Variants of a minibinder against a Myroides DNA alkylation repair enzyme

The target is a DNA alkylation repair enzyme from Myroides: MIYEILAKGNTSLASRRDIIQQLSKENEVIPILIDFTFDIQSKVNVLASIVLDDLVQENPLLLDDDIERFIHQLPLVRDESVKRLTSKMTIVLVEKRQSLLNATLEEAILDQCLIWLTSETKVATEANAMHIIMRLAAKFPEQAKLIAELIEVRFAAKTPAYQSKARKLLKKVSALK

The starting binder is: SLELLDRHFEEVYEEGRDAPFPFSDEEIYEAFDEAYKEVMAAIRAGIPPSEAEAGLSPEERIAYLTRRKLAERRARR

The two are predicted to dock like this:
């Protein structure tokens, strides 16, 4: 049912609204959308991640029962749109659900941010990674400082938009104590 | 100055994300990078600013052109 609802749709706003309305009648919607988001073989991988992001932005609580599974599956993502959307949802977790994140989960998030910043990843995902690091930097100052050093090494080869976001992170990290 | 550039970019970014049908981060970053390249190339070539850009600093011109590019993308939707 959920797969077929997604497979008949597209990424347009009208289609996503229709999908969300149909999904309101289904059970296990969030766990199944997470399954498709992290299934690189699924034909609905990208659309599932878009719909999941739409829902999570409207209601940050929706990931609560699946927080550990969501975070631990982040390394599985390969599609650049899915990277952007899962990093965007990770910002929601760090900003609005941090009380449910233990230090092990927060460190796993930082590890994934480092992977995004040191791999061939589009600027939107890199910017989201930097935003997450800035939110966690006070709690993990040594990890934030290490990541900042790696950002400095790559800085000159990046675009003006990247560099603008990176300057904000580097300023915040330099002020840590 | 880079501080002014970053402030103007942040303003443009928040405007693009706060609209009823917001731009994606990729759309905003691409428009900013395009505007940056165009303004810096015009300055290097000694090309004077348009009437709409007259009196603006390079940072303000980049922000202005970024907004124009995003408005053009919206019109094509």
């Amino acid at each position: 049912m959920i797969y077929e609802i997604l497979a008949k749709g597209n990424t347009s706003l009208a289609s996503r609204r229709d999908i969300i309305q149909q999904l309101s009648k289904e059970n296990e919607v969030i766990p199944i959308l997470i399954d498709f988001t992290f299934d690189i073989q699924s034909k609905v991988n990208v659309l599932a991640s878009i719909v999941l992001d739409d829902l999570v932005q409207e209601n940050p609580l929706l990931l609560d029962d699946d927080i550990e599974r969501f975070i631990h599956q982040l390394p599985l993502v390969r599609d650049e749109s899915v990277k952007r959307l899962t990093s965007k949802m990770t910002i929601v977790l760090v900003e609005k659900r941090q009380s449910l994140l233990n230090a092990t989960l927060e460190e796993a998030i930082l590890d994934q941010c480092l992977i995004w910043l040191t791999s061939e990843t589009k600027v939107a995902t890199e910017a989201n990674a930097m935003h997450i690091i800035m939110r966690l930097a006070a709690k993990f100052p040594e990890q934030a400082k290490l990541i900042a050093e790696l950002i400095e090494v790559r800085f000159a080869a990046k675009t003006p938009a990247y560099q603008s976001k990176a300057r904000k992170l580097l300023k915040k990290v330099s002020a840590l104590k | 100055s880079l501080e002014l550039l970053d402030r103007h970019f942040e303003e443009v970014y928040e405007e693009g994300r706060d609209a009823p049908f917001p731009f994606s981060d990729e759309e905003i970053y691409e428009a900013f990078d395009e505007a940056y390249k165009e303004v810096m190339a015009a300055i290097r070539a000694g090309i004077p600013p348009s009437e709409a850009e007259a009196g603006l600093s390079p940072e303000e011109r980049i922000a202005y052109l970024t907004r124009r590019k995003l408005a053009e993308r919206r019109a094509r939707r």

All structures and outcomes described here are computed predictions, and none has been measured.

As I read the prediction, combining p.Glu10Gln, p.Phe21Glu and p.Glu26Tyr is a large loss for binding. In the starting binder, Glu10 forms a salt bridge with target Lys168, Phe21 rests on target Leu13, and Glu26 hydrogen-bonds to the backbone of target Ala124. The variant cannot be placed reliably, so the responsible edit is unknown, and the start remains the running best.

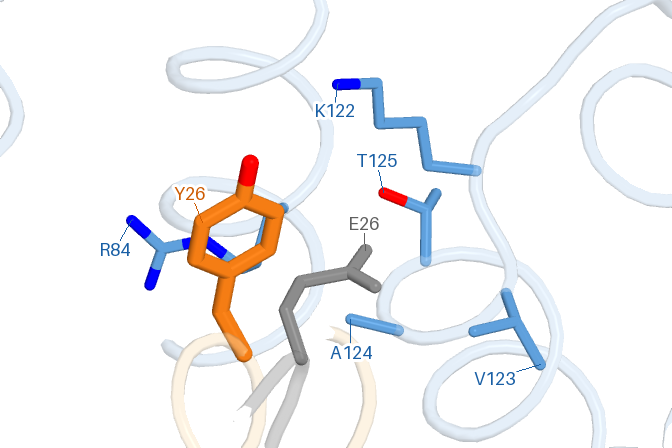
Binder edit p.Glu26Tyr beside target Lys122 and Ala124, with the old side chain gray, the new one orange and target residues blue. Throughout, dashed lines are the polar contacts of just the one model drawn; the text goes by what most predictions agree on, which may be fewer bonds.

The variant with p.Glu10Asp and p.Glu26Gln is predicted to gain substantial affinity. The binder's shorter Asp10 still pairs with target Lys168, and its neutral Gln26 keeps both the packing against target Lys122 and Ala124 and the backbone hydrogen bond. These unchanged contacts do not explain the gain. Both edits are carried forward.

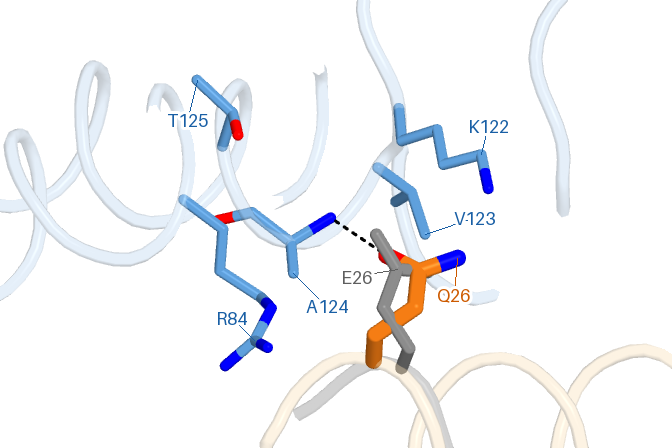
Binder edit p.Glu26Gln beside target Lys122 and Ala124.

If the binder is given p.Leu2Gly, p.Asp6Pro and p.Tyr36Leu, it is expected to bind far worse. In the running best, Leu2 lies against target Arg167, Asp6 bonds to target Ser164 and Arg167, and Tyr36 meets target Pro160. No dependable complex emerges, perhaps because glycine and proline both remove contacting groups and destabilize the first helix. The edits are dropped.

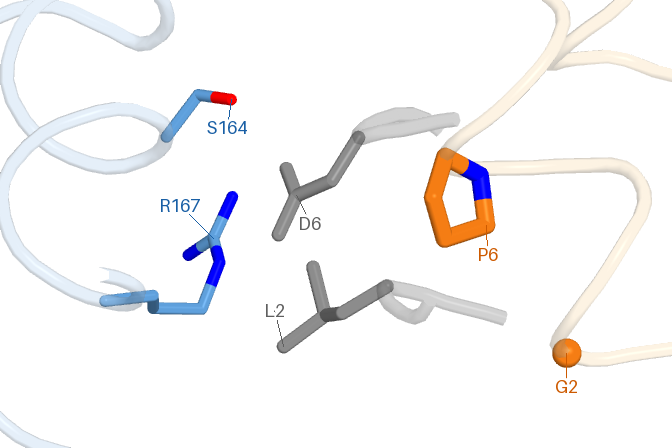
Edits p.Asp6Pro and p.Leu2Gly, overlaid on the earlier pose, with target Ser164 and Arg167.

Together, p.Arg17Gln, p.Ser24Gln and p.Tyr29Glu are predicted to strongly disfavor complex formation. Binder Arg17 sits near the like charge of target Lys88, Ser24 grazes target Arg84, and Tyr29 covers target Val123, Ala124, Ala127, Ala161 and Lys165. A carboxylate on that largely nonpolar patch may be costly, although the variant's placement is uncertain. The running best stands.

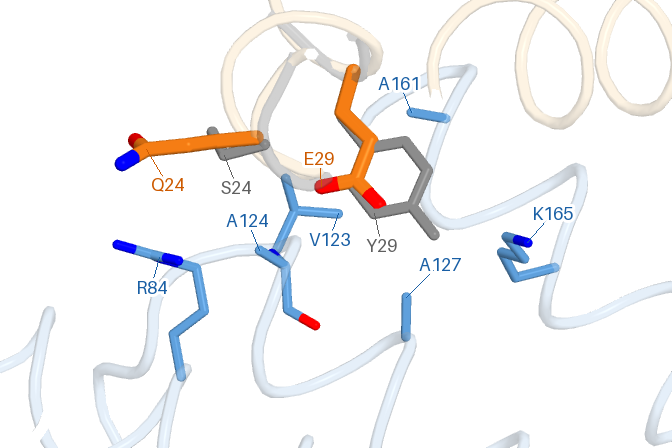
Edits p.Tyr29Glu and p.Ser24Gln with target Arg84, Val123, Ala124 and Ala161.

I read p.Asp10Pro, p.Phe32Met and p.Asp33Glu as a large predicted loss for binding. Beforehand, binder Phe32 lies on target Pro160 and Ala161, while Asp33 hydrogen-bonds to target Thr159 and the Ala161 backbone. A longer acid might fit poorly there, and proline removes the binder's partner for target Lys168. The variant yields no trustworthy arrangement and is set aside.

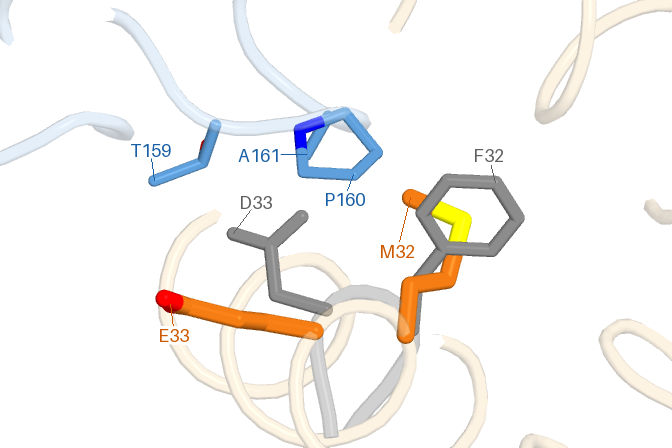
Edits p.Asp33Glu and p.Phe32Met, overlaid on the earlier pose, with target Thr159, Pro160 and Ala161.

The variant with p.Arg17Gln and p.Phe32Met is expected to lose much of its affinity. Removing a positive charge near target Lys88 should be harmless electrostatically, so suspicion falls on the loss of the binder's aromatic ring against target Pro160 and Ala161. With no reliable complex, this remains an inference. Neither edit is kept.

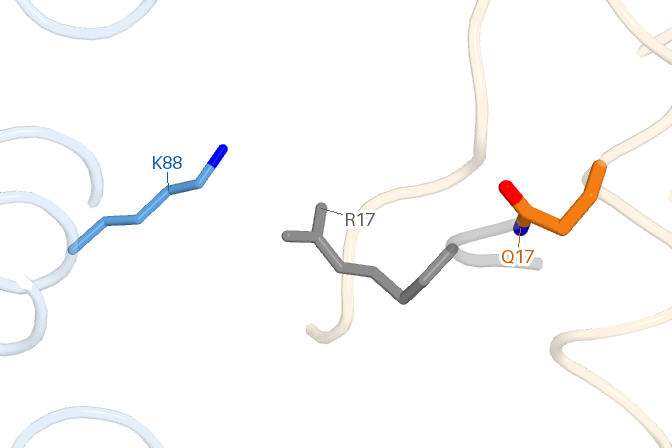
Edit p.Arg17Gln, overlaid on the earlier pose, with target Lys88.

Given p.Phe9Asp and p.Asp33Val, the binder is predicted to bind far worse. Its Phe9, on the first helix, normally rests against target Ala161 and Ser164. Aspartate puts a charge in place of that ring, while valine cannot reproduce the side-chain hydrogen bonds to target Thr159 and Ala161. Either could explain why the binder finds no clear position, and both are discarded.

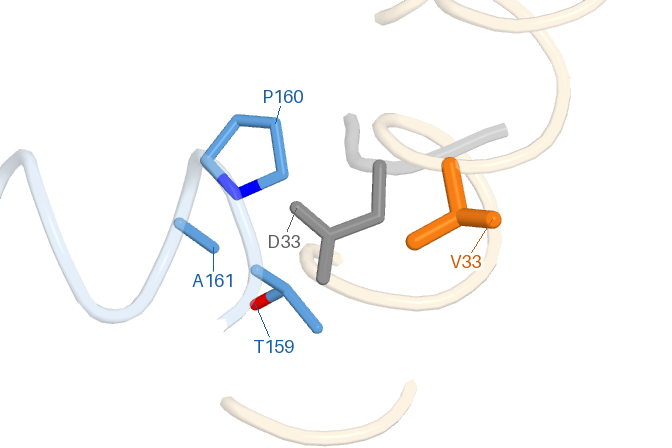
Edit p.Asp33Val, overlaid on the earlier pose, with target Thr159, Pro160 and Ala161.

The pair p.Phe21Arg and p.Asp25His strongly disfavors the modelled complex. In the running best, loop residue Phe21 contacts target Leu13, and Asp25 only brushes target Ala124 and Asn128. The shift toward positive charge may suit this lysine- and arginine-rich surface poorly, but the new contacts cannot be established. The running best is unchanged.

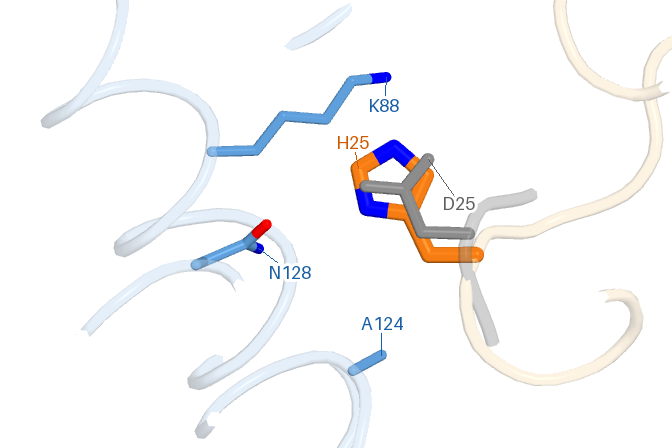
Edit p.Asp25His with target Lys88, Ala124 and Asn128.

The way I see it, p.Phe21Asp with p.Tyr29Met is a predicted gain for binding. Binder Met29 reaches the same target residues as the tyrosine, Asp21 keeps only a faint contact with target Leu13, and binder Tyr13 now leans on target Lys165. Flexible, nonpolar methionine may fit the patch around target Val123 better, though its effect is not isolated. Both edits enter the running best.

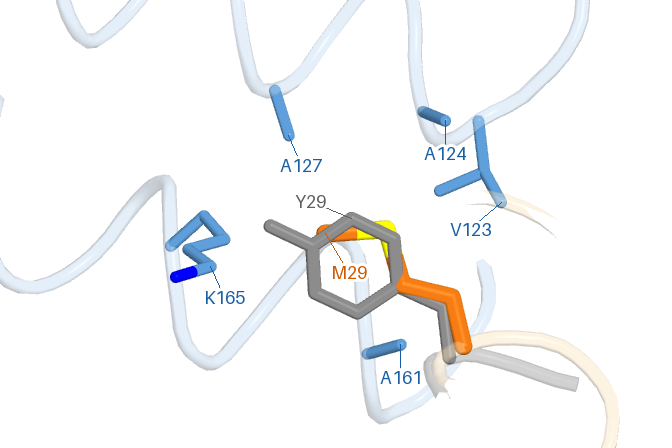
Edit p.Tyr29Met with target Val123, Ala124, Ala127, Ala161 and Lys165.

The variant with p.Pro20Tyr and p.Asp21Met is computed to lose affinity. Binder Pro20 lightly touches target Leu13 and Arg17, and binder Asp21 grazes the same leucine. Neither bulkier replacement holds a steady contact, so the loop seems to give up proline's rigidity and a negative charge for no return. The edits are not retained.

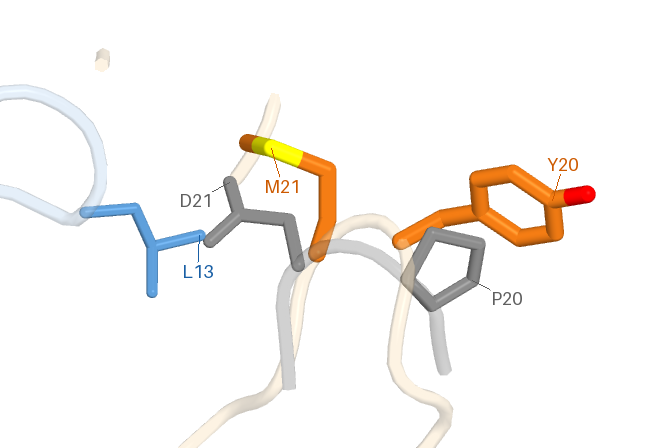
Edits p.Pro20Tyr and p.Asp21Met with target Leu13.

If the binder receives p.Asp21Ala and p.Phe32Asn, it is expected to bind much more weakly. Its Asp21 hardly engages the target, whereas its Phe32 covers target Pro160 and Ala161, a nonpolar surface that small, polar asparagine would probably match badly. No convincing complex is available to check this, and the running best stays.

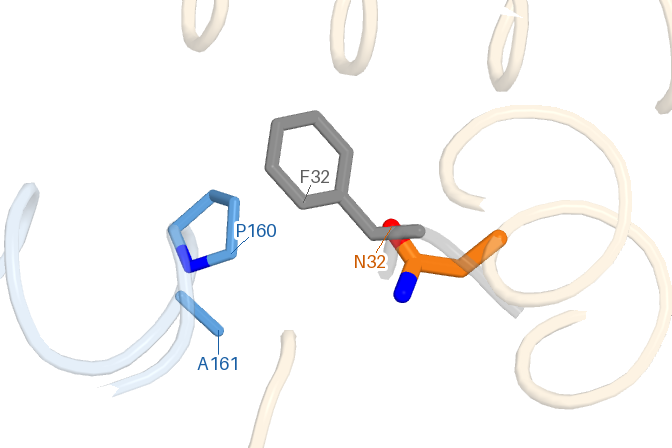
Edit p.Phe32Asn with target Pro160 and Ala161.

In combination, p.Phe9Gly, p.Asp33Met and p.Tyr36Met are predicted to heavily disfavor complex formation. They remove one ring from target Ala161, Ser164 and Lys165, another from target Pro160, and the acid that bonds to target Thr159 and Ala161. These losses cannot be separated, and the variant, which lacks a dependable placement, is dropped.

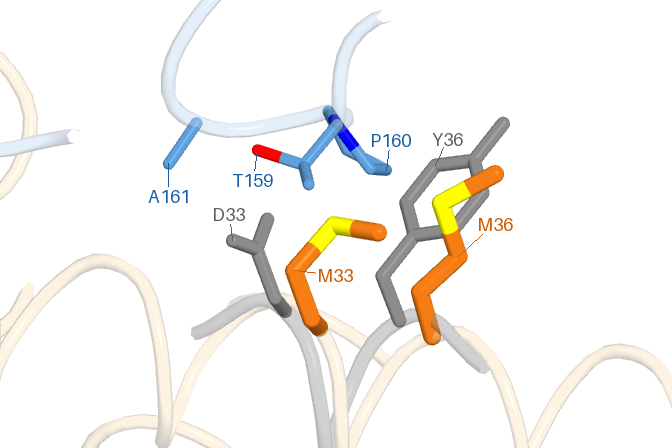
Edits p.Asp33Met and p.Tyr36Met, overlaid on the earlier pose, with target Thr159, Pro160 and Ala161.

I take p.Tyr13Leu, p.Ser24Asp and p.Gln26Glu to be a gain in predicted binding. Where serine only skimmed target Arg84, binder Asp24 forms a salt bridge, and the restored Glu26 keeps the glutamine's contacts. Target Lys165 loses its packing with binder Met29 and scarcely meets binder Leu13, but gains a salt bridge to binder Asp10. Better charge pairing plausibly outweighs the lost packing, and all three edits are carried forward.

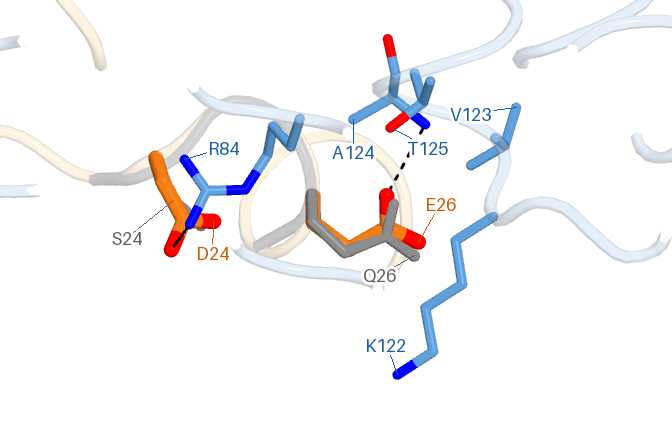
Edits p.Gln26Glu and p.Ser24Asp with target Arg84, Lys122 and Ala124.

The variant with p.Leu2Asp and p.Asp6Thr is predicted to lose a great deal of affinity. Binder Asp2 gains a salt bridge to target Arg167, but Thr6 gives up the aspartate's bonds to target Ser164 and Arg167 and rests on target Lys168 instead. Binder Phe9 and Asp10 also lose their hold on target Lys165. The relocated salt bridge apparently cannot compensate, and neither edit is kept.

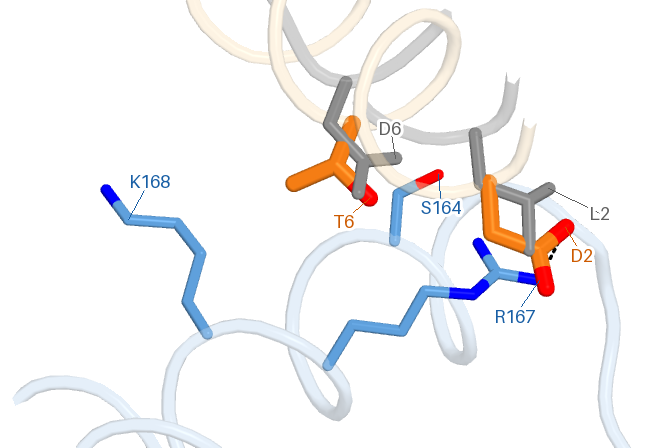
Edits p.Asp6Thr and p.Leu2Asp with target Ser164, Arg167 and Lys168.

With p.Leu5Lys and p.Glu26Asp, the binder is expected to bind worse. Its Asp26 keeps the glutamate's contacts and adds a salt bridge to target Arg84, while its Glu30 pairs with target Lys122. However, binder Lys5 puts a positive charge beside target Arg167, which leucine only brushed, and target Lys165 loses binder Asp10 and now lies near binder Arg17. Repulsion may outweigh the new pairs. The running best stands.

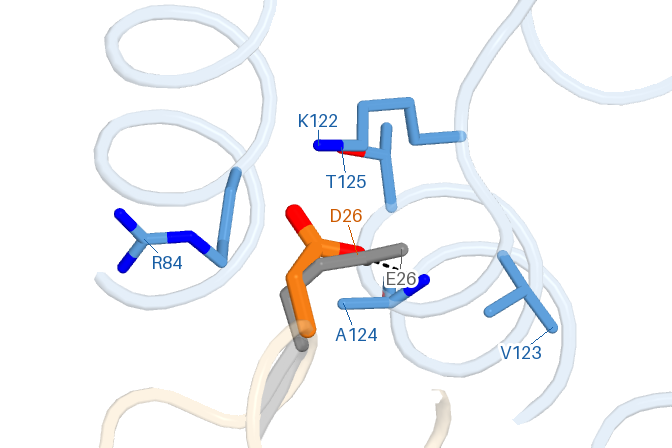
Edit p.Glu26Asp with target Arg84, Lys122 and Ala124.

The edits p.Phe9Ile, p.Asp24Glu and p.Met29Leu are computed to disfavor complex formation. Binder Ile9 retains only a slight contact with target Ser164, Glu24 loses target Arg84, and Leu29 no longer reaches target Ala127. The binder shifts, bringing its Pro20 against target Leu13 and Arg16 and drawing its Glu26 off target Lys122 and Ala124. Shape seems to matter even when chemical class is preserved. The variant is set aside.

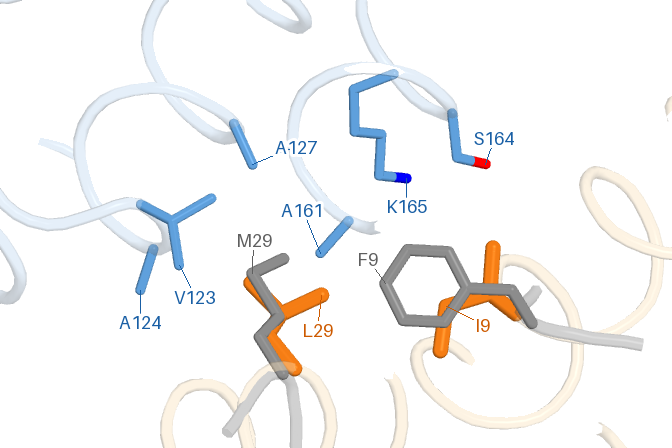
Edits p.Met29Leu and p.Phe9Ile with target Val123, Ala127, Ala161 and Ser164.

In my reading, p.Pro20Asp with p.Glu26Met is a predicted loss for binding. The binder's loop gains contacts, with Asp20 on target Leu13, Pro22 and Phe23 on target Ile50, and a backbone hydrogen bond from Pro22 to target Arg84. Yet binder Met26 loses the hydrogen bond to target Ala124 and the packing against Lys122, and binder Asp24 parts from target Arg84. The lost contacts appear to be worth more, and the edits are dropped.

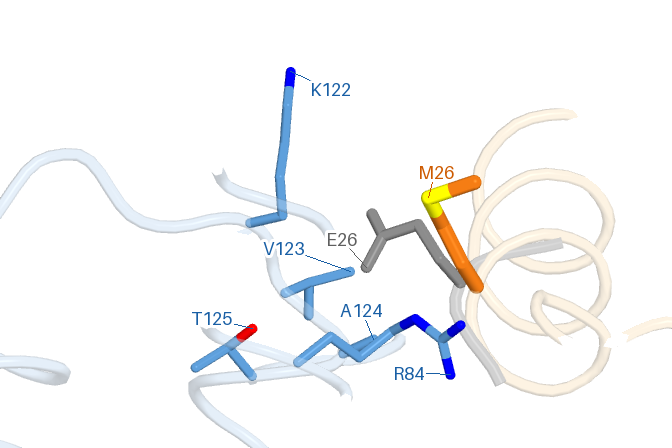
Edit p.Glu26Met with target Arg84, Lys122 and Ala124.

The best design overall carries p.Glu10Asp, p.Tyr13Leu, p.Phe21Asp, p.Ser24Asp and p.Tyr29Met. It has a confidently modelled interface and is predicted to bind far better than the start: SLELLDRHFDEVLEEGRDAPDPFDDEEIMEAFDEAYKEVMAAIRAGIPPSEAEAGLSPEERIAYLTRRKLAERRARR

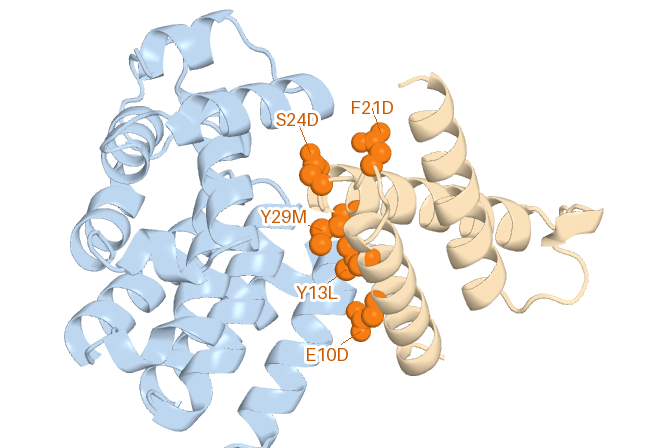
The final complex, with the target pale blue, the binder pale orange and side chains that differ from the start as orange spheres.

The predictions favor a binder with a nonpolar center bordered by acids. Aromatic Phe9, Phe32 and Tyr36 cover the target helix around Pro160 and Ala161, while binder Met29 spans target Val123, Ala124 and Ala127. Among the binder's acids, Asp6 pairs with target Arg167, Asp10 with target Lys165 and Lys168, and Asp24 with target Arg84. Binder Asp33 and either glutamate or glutamine at position 26 hydrogen-bond to the target backbone at Ala161 and Ala124, respectively. Because the edits come in groups, each preference is an inference. Within that limit, the predictions argue against proline or glycine in the first helix, polar residues in the nonpolar center, added positive charge near the target's basic residues, and loop contacts gained at the expense of the polar anchors.